User: Which surface of the cell division protein SepF, from an unclassified Candidatus Micrarchaeota archaeon, does this nanobody cover?

Target: MGLFESIFGSPRQAVGNLDDAMNSLEDEDVDVVHGPAEYYVKPISLESEGDLTTVQEELQSKNVVLLSVASASRNPTQLKEHLSRLSGFTQSINGDIARISEDKILITPSNMKIAKTSKKA

Starting nanobody: QVQLVESGGGSVQAGGSLRLSCAASGSTLSDYDVGWFRQAPGKEREGVAALLWLGGTTYYADSVKGRFTVSLDNAKNTVYLQMNSLKPEDTALYYCAARKGLTGWTLSPGDYDYWGQGTQVTVSA

Co-folded model of the target and the binder:
Amino acid sequence: MGLFESIFGSPRQAVGNLDDAMNSLEDEDVDVVHGPAEYYVKPISLESEGDLTTVQEELQSKNVVLLSVASASRNPTQLKEHLSRLSGFTQSINGDIARISEDKILITPSNMKIAKTSKKA
Amino acid sequence: QVQLVESGGGSVQAGGSLRLSCAASGSTLSDYDVGWFRQAPGKEREGVAALLWLGGTTYYADSVKGRFTVSLDNAKNTVYLQMNSLKPEDTALYYCAARKGLTGWTLSPGDYDYWGQGTQVTVSA
């Protein structure tokens, strides 16, 4: 909550009205549970093509994306096309991508690799 | 669209090794998830190993982890199953299968669309 504390000069001052607090915090994807971090893990649901752009922007900002494809799996052909585009983008930035469950995909930014299933077990 | 042909089966004593090949034509396997399945007489077909196209991730049945390895040779358009430390219970007809969709997880035969004819592996005690 650095932004609100900066405006009023008190980092822990209570907010008397929830609507006023939410209006003060509406700008951008601010993490209201934690203070600012250098990098984030961002959960994103793939609902439309615009979400691909959002994922790419997060990766360019060096964030990790946990992508849910539960909704998109209803259109498997389109989902495959979208994931192929993300895979190509991820390779171009030297990141990584892996399907980690039936409906979750982990995507990492530049120079971060996903430790994948060993050939040993 | 894709055609799959398995080879490399045979007879081997327990503790031995075999390498199965799944050669593909008609399409590039790197665009597919590829799975290895097996069926012993009187049993249902079961998943053994899978190689997912997204990120090249591999998955194995618990019964073969540490002994079997799946890999892809893009230049030959061929997926391999290296089977080490073979046991008599590994005796089965081994199938290669491929899918393009993302329905299901990794080792369910019902989620795979294209199948080879199978290659027999027999492991003697």

Reply: It covers a target helix carrying L79, K80, L83 and S84, strand residues I97, R99 and I105, and loops at I100 to E102 and K116 to T117. Numbering is sequential along each chain, with no antibody scheme. All structures and binding outcomes here are computed rather than measured.

User: Should I expect G101D+L102W to leave binding intact, or change it?

Reply: Change it, with a large predicted gain, so this becomes the template. In CDR3, G101 has no steady contact, whereas D101 rests against target P76 and hydrogen-bonds to T77. L102 meets target L79 and R99. W102 also reaches V69, L83 and I105, trading a hydrogen bond to R99 for one to the target's E102 backbone. The larger ring plausibly fills a hydrophobic patch, though either mutation could drive the gain.

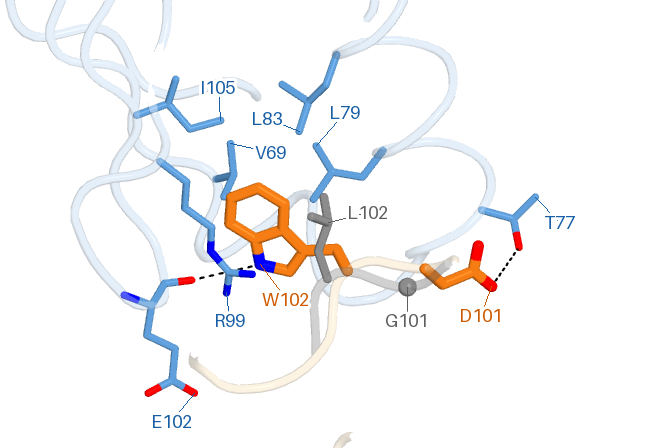
G101D+L102W near target T77, L79, L83 and I105, with old side chains gray, new ones orange and target residues blue. In every panel, a dashed line is a polar contact in that particular model; a bond that most other predictions lack is treated as absent in the text.

User: Would D31N+D101Y tighten or loosen the grip on the target?

Reply: Loosen it sharply, by prediction. The template's CDR1 holds target K80 through the D31 backbone, and D101 bonds to T77. The variant has no reliable placement, so its contacts cannot explain the loss.

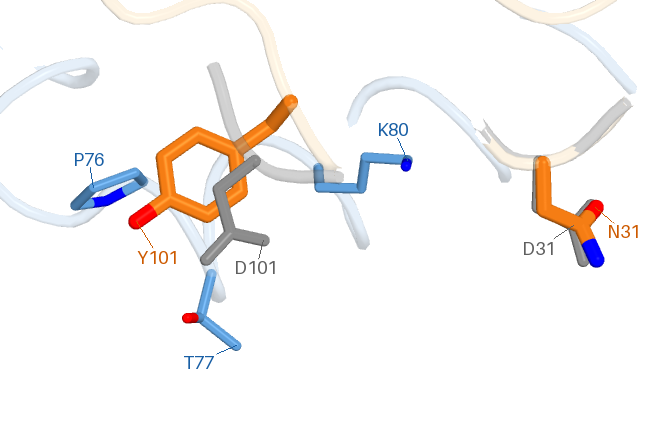
D31N+D101Y overlaid on the template's pose, near target P76, T77 and K80.

User: Can you tell me whether T58Y+G104K damages the interface?

Reply: Yes, predicted binding suffers badly, and the docking becomes uncertain. T58 in CDR2 only grazes target K116 and S118, while the G104 backbone bonds to target R99. A lysine beside that arginine could bring crowding and repulsion, but the tyrosine may share the blame.

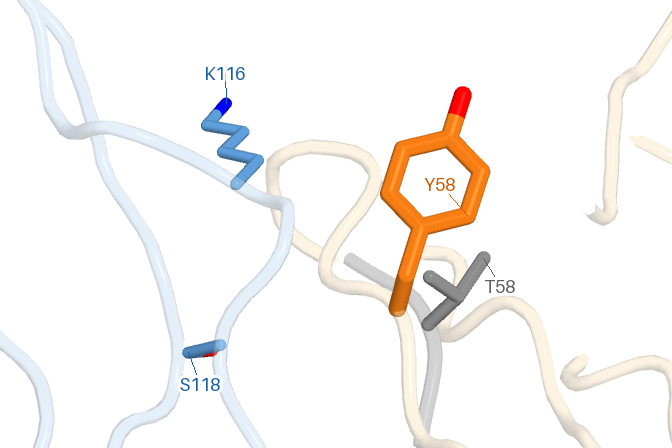
T58Y beside target K116 and S118.

User: Should I prioritize Y59R+W105Y when choosing binders to make?

Reply: No, predicted binding falls steeply. Y59 bonds to the target's R99 backbone, whereas R59 merely brushes that region. W105 lies along target R99 to E102, but Y105 keeps only E102, and binder W102 loses its hydrogen bond. This stretch appears less well covered.

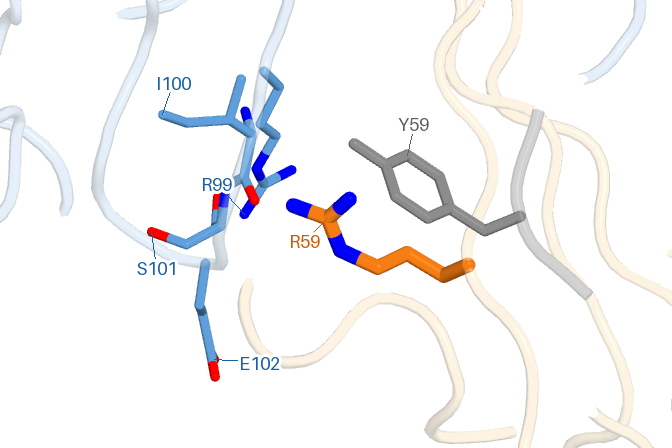
Y59R near target R99, I100, S101 and E102.

User: Does T57V+Y59A preserve binding or change it?

Reply: Change it, much for the worse in the prediction. T57 skims target A98, R99 and K116, and Y59 bonds to the R99 backbone. Both mutations remove a CDR2 hydroxyl, but without a dependable pose the cause stays open.

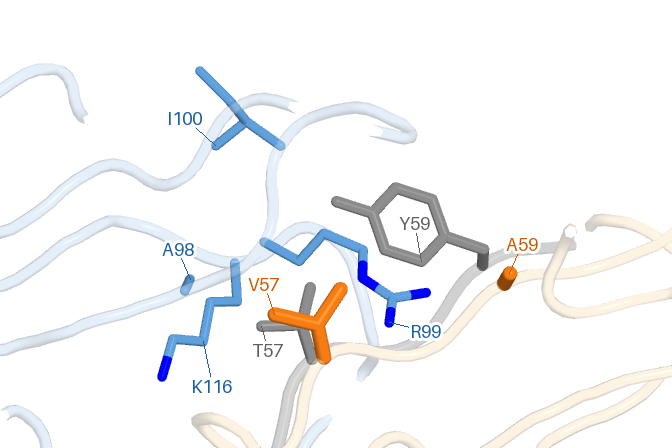
T57V+Y59A near target A98, R99, I100 and K116.

User: Would T57V+W102Y tighten the grip or loosen it?

Reply: Loosen it greatly, as modelled. V57 settles more closely against target A98 and K116, and binder T103 picks up P76. However, Y102 gives up target V69, I105 and the E102 bond, despite bonding to R99, and binder W105 leaves I100. Tyrosine may be too small for the patch, though T57V could also hurt.

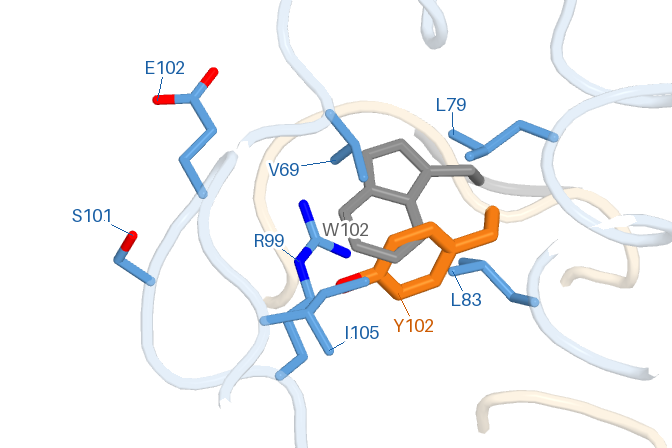
W102Y among target V69, L79, L83, R99 and I105.

User: Does L54I+G55L damage the interface?

Reply: Yes, severely, according to the prediction, which finds no convincing pose. In the template, L54 nestles against target L83, I97 and I105, and the G55 backbone bonds to K116. Branching at 54 or bulk at 55 may distort CDR2.

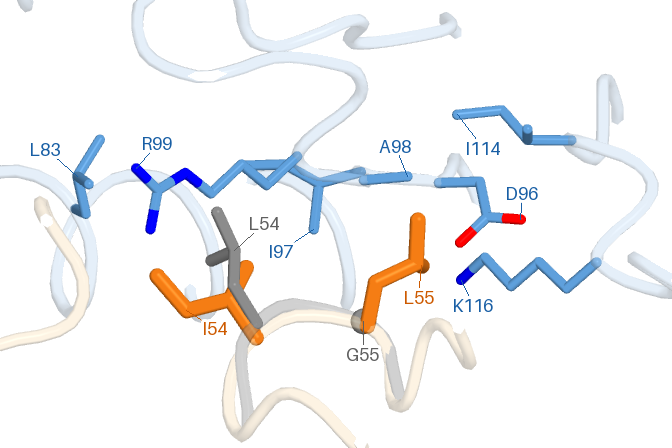
L54I+G55L overlaid on the template's pose, near target L83, I97 and K116.

User: Should D31L+Y59A be a priority?

Reply: No, expected binding drops a long way. L31 keeps the backbone bond to target K80, though it removes a negative charge near that lysine. A59 loses the tyrosine's bond to target R99 and makes no lasting contact, which is the clearer change.

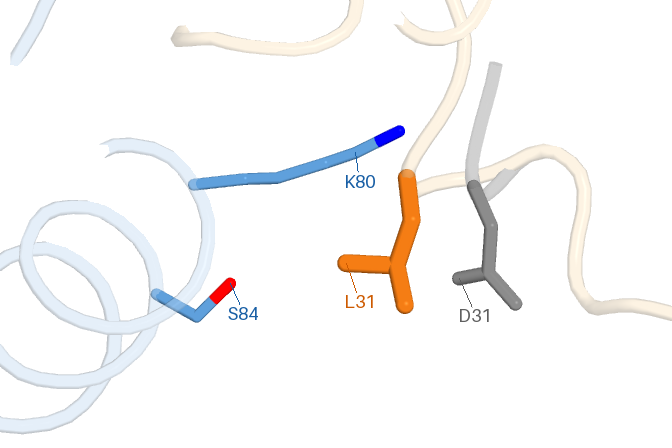
D31L beside target K80 and S84.

User: Should I expect Y59L+K100P to leave binding intact?

Reply: No, predicted binding worsens, though less drastically. P100 in CDR3 retains the backbone bond that K100 makes to target K80. L59 cannot replace the hydroxyl's bond to the target's R99 backbone, again suggesting that this link helps the current template.

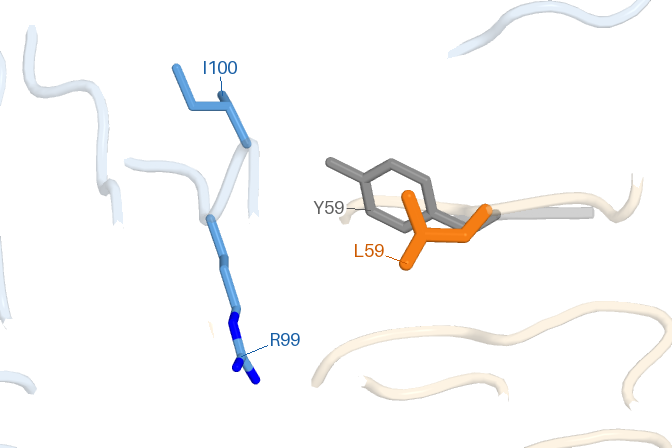
Y59L near target R99 and I100.

User: Would L52Y+T103G tighten or loosen the grip?

Reply: Tighten it, with a clear predicted gain, making this the new template. Y52 in CDR2 leans on target R99, as the leucine does. T103 scarcely reaches that arginine, but G103 bonds to it through its backbone. Binder L54 and T57 gain bonds to the R99 backbone, and L54 adds contact with A98. Meanwhile Y59, W102 and G104 lose their hydrogen bonds, so none of those is indispensable. The loops seem to resettle around target R99, and neither mutation can be credited alone.

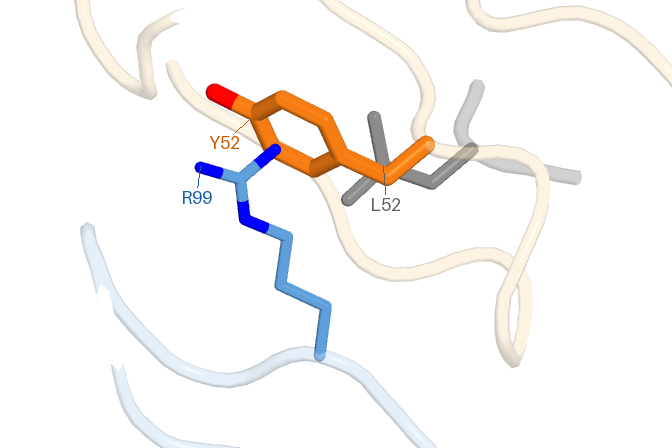
L52Y beside target R99.

User: Is L54I+G55P harmful to the interface?

Reply: Yes, predicted binding suffers heavily and the pose shifts. I54 keeps the leucine's hydrophobic partners but loses its backbone bond to target R99. P55 leaves target K116 for K80, S84 and S87. Rigid proline may not accept the shape glycine allows.

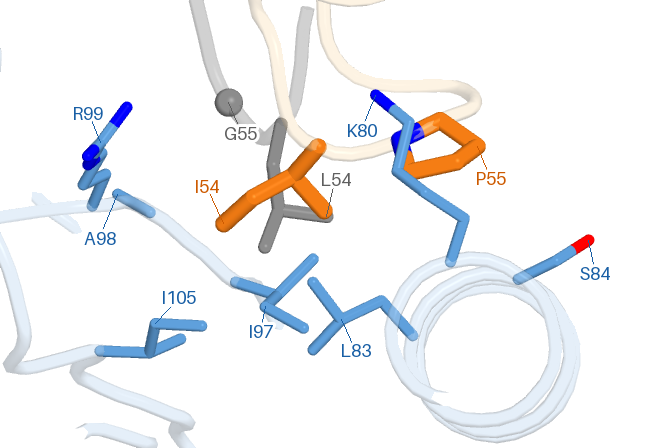
L54I+G55P near target K80, L83, S84, I97 and R99.

User: Should I prioritize D31I+G55A?

Reply: No, computed binding falls sharply, and no trustworthy pose remains. The template residues bond through their backbones to target K80 and K116, respectively. Even a methyl group at 55 may be too much, although D31I confounds that reading.

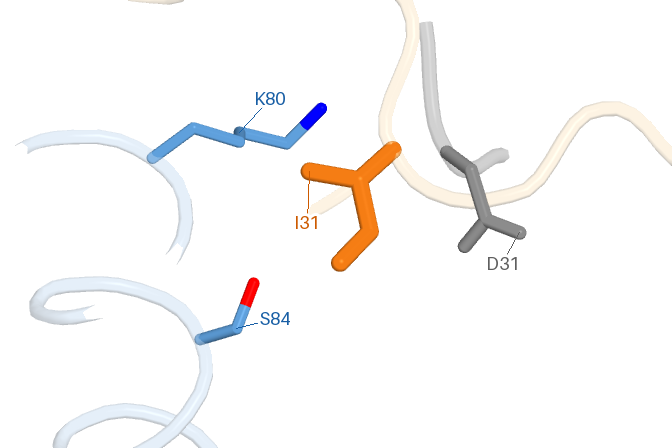
D31I overlaid on the template's pose, near target K80 and S84.

User: Will D31Q+G103A leave binding intact or change it?

Reply: Change it, with a large predicted loss. Q31 preserves the backbone bond to target K80. A103 loses glycine's bond to target R99, and binder D101 sits less snugly against T77. Since threonine also lacks that R99 bond, glycine may be what lets the backbone approach.

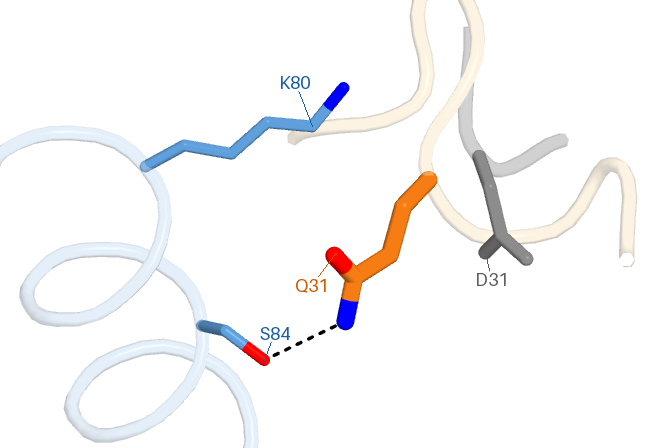
D31Q beside target K80 and S84.

User: Would D31S+K100R tighten or loosen the grip?

Reply: Neither, in the prediction, so the template stays. Both positions keep their backbone bonds to target K80, although R100 brings a positive charge close to that lysine. Aspartate at 31 is evidently not essential, at least in this pairing.

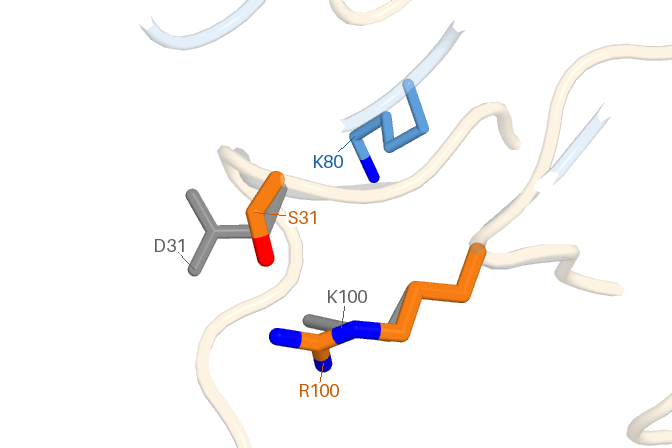
D31S+K100R around target K80.

User: Can you tell me whether R99L+D101Q damages the interface?

Reply: Yes, predicted binding plainly suffers. Replacing the binder's R99 in CDR3 removes a like charge near the target's R99, but leucine adds no contact. Q101 still bonds to target T77, yet loses the close fit against it and P76. Binder W102 also loses contact with S73, and W105 its backbone bond to E102. Those losses may outweigh any relief from repulsion.

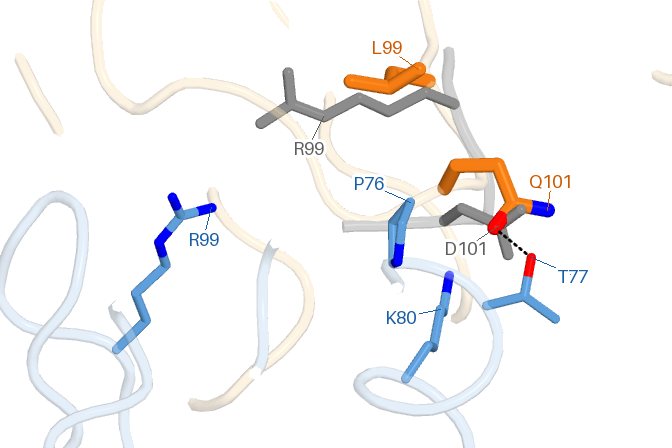
R99L+D101Q near target P76, T77, K80 and R99.

User: Is G55I+K100D worth prioritizing?

Reply: No, expected binding is far weaker, with no settled pose. G55 and K100 hold target K116 and K80, respectively, through backbone bonds. Aspartate might seem suited to K80, but any benefit could be masked by another replacement of G55.

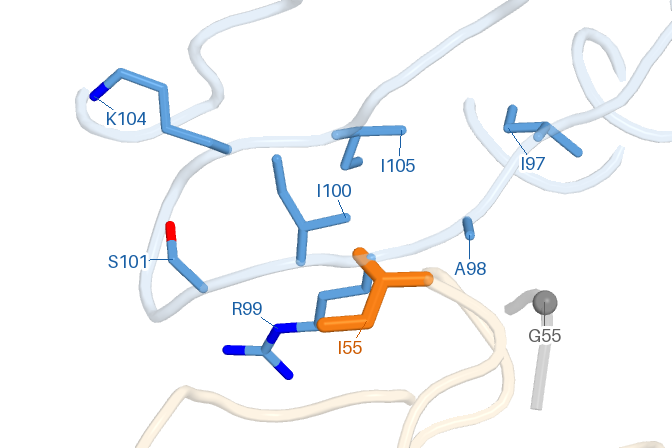
G55I overlaid on the template's pose, near target I97, A98, R99 and I105.

User: Should I expect D101G+W105Y to preserve binding or change it?

Reply: Change it, greatly for the worse as predicted. Y105 this time keeps the tryptophan's contacts along target R99 to E102. G101 gives up target P76 and T77, and binder W102 slips off S73. That points toward aspartate as an anchor, without clearing W105Y.

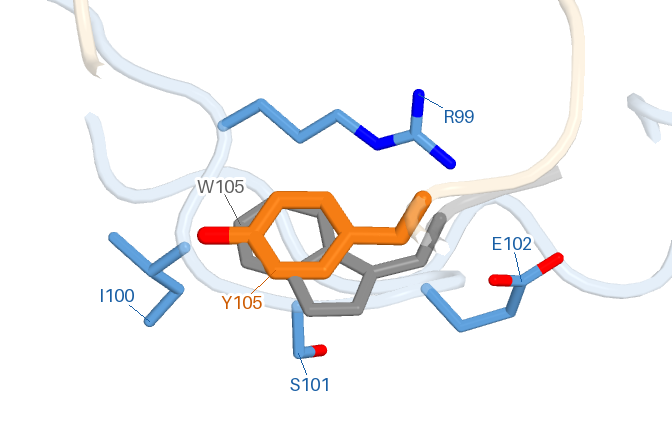
W105Y along target R99, I100, S101 and E102.

User: Which design comes out best, and what does this target want?

Reply: The best carries L52Y+G101D+L102W+T103G, with a confidently modelled interface and much better predicted binding than the start.

Final nanobody: QVQLVESGGGSVQAGGSLRLSCAASGSTLSDYDVGWFRQAPGKEREGVAALYWLGGTTYYADSVKGRFTVSLDNAKNTVYLQMNSLKPEDTALYYCAARKDWGGWTLSPGDYDYWGQGTQVTVSA

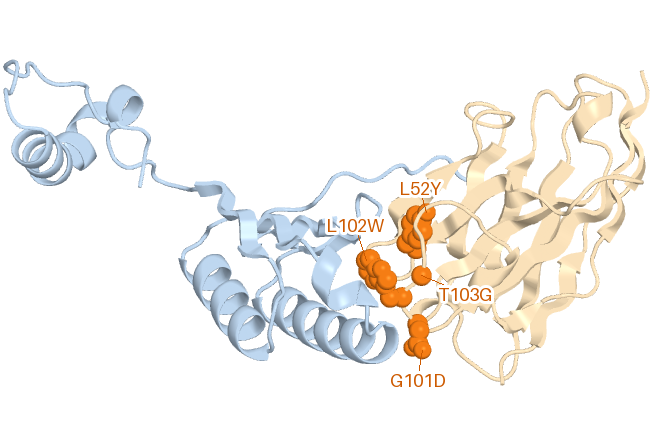
The final complex, with the target pale blue, the binder pale orange and side chains that differ from the start as orange spheres.

The predictions favor large hydrophobic side chains on the target's helix and strands: binder W102 across V69, L79, L83 and I105, with W53 against K80, L83 and S84, and L54 against L83, I97 and I105. Binder D101 supplies a short polar side chain for target T77, and W105 a broad ring over R99 to E102. Target R99 is the hub, held by binder Y52 and by hydrogen bonds from L54, T57 and G103. Binder positions 31 and 100 hold target K80 through their backbones and tolerate serine and arginine together.

The predictions disfavor side chains at glycines 55, 103 and 104, smaller rings at 102 and 105, and replacing D101 or Y59. Because the mutations come in pairs, each single-position preference remains an inference.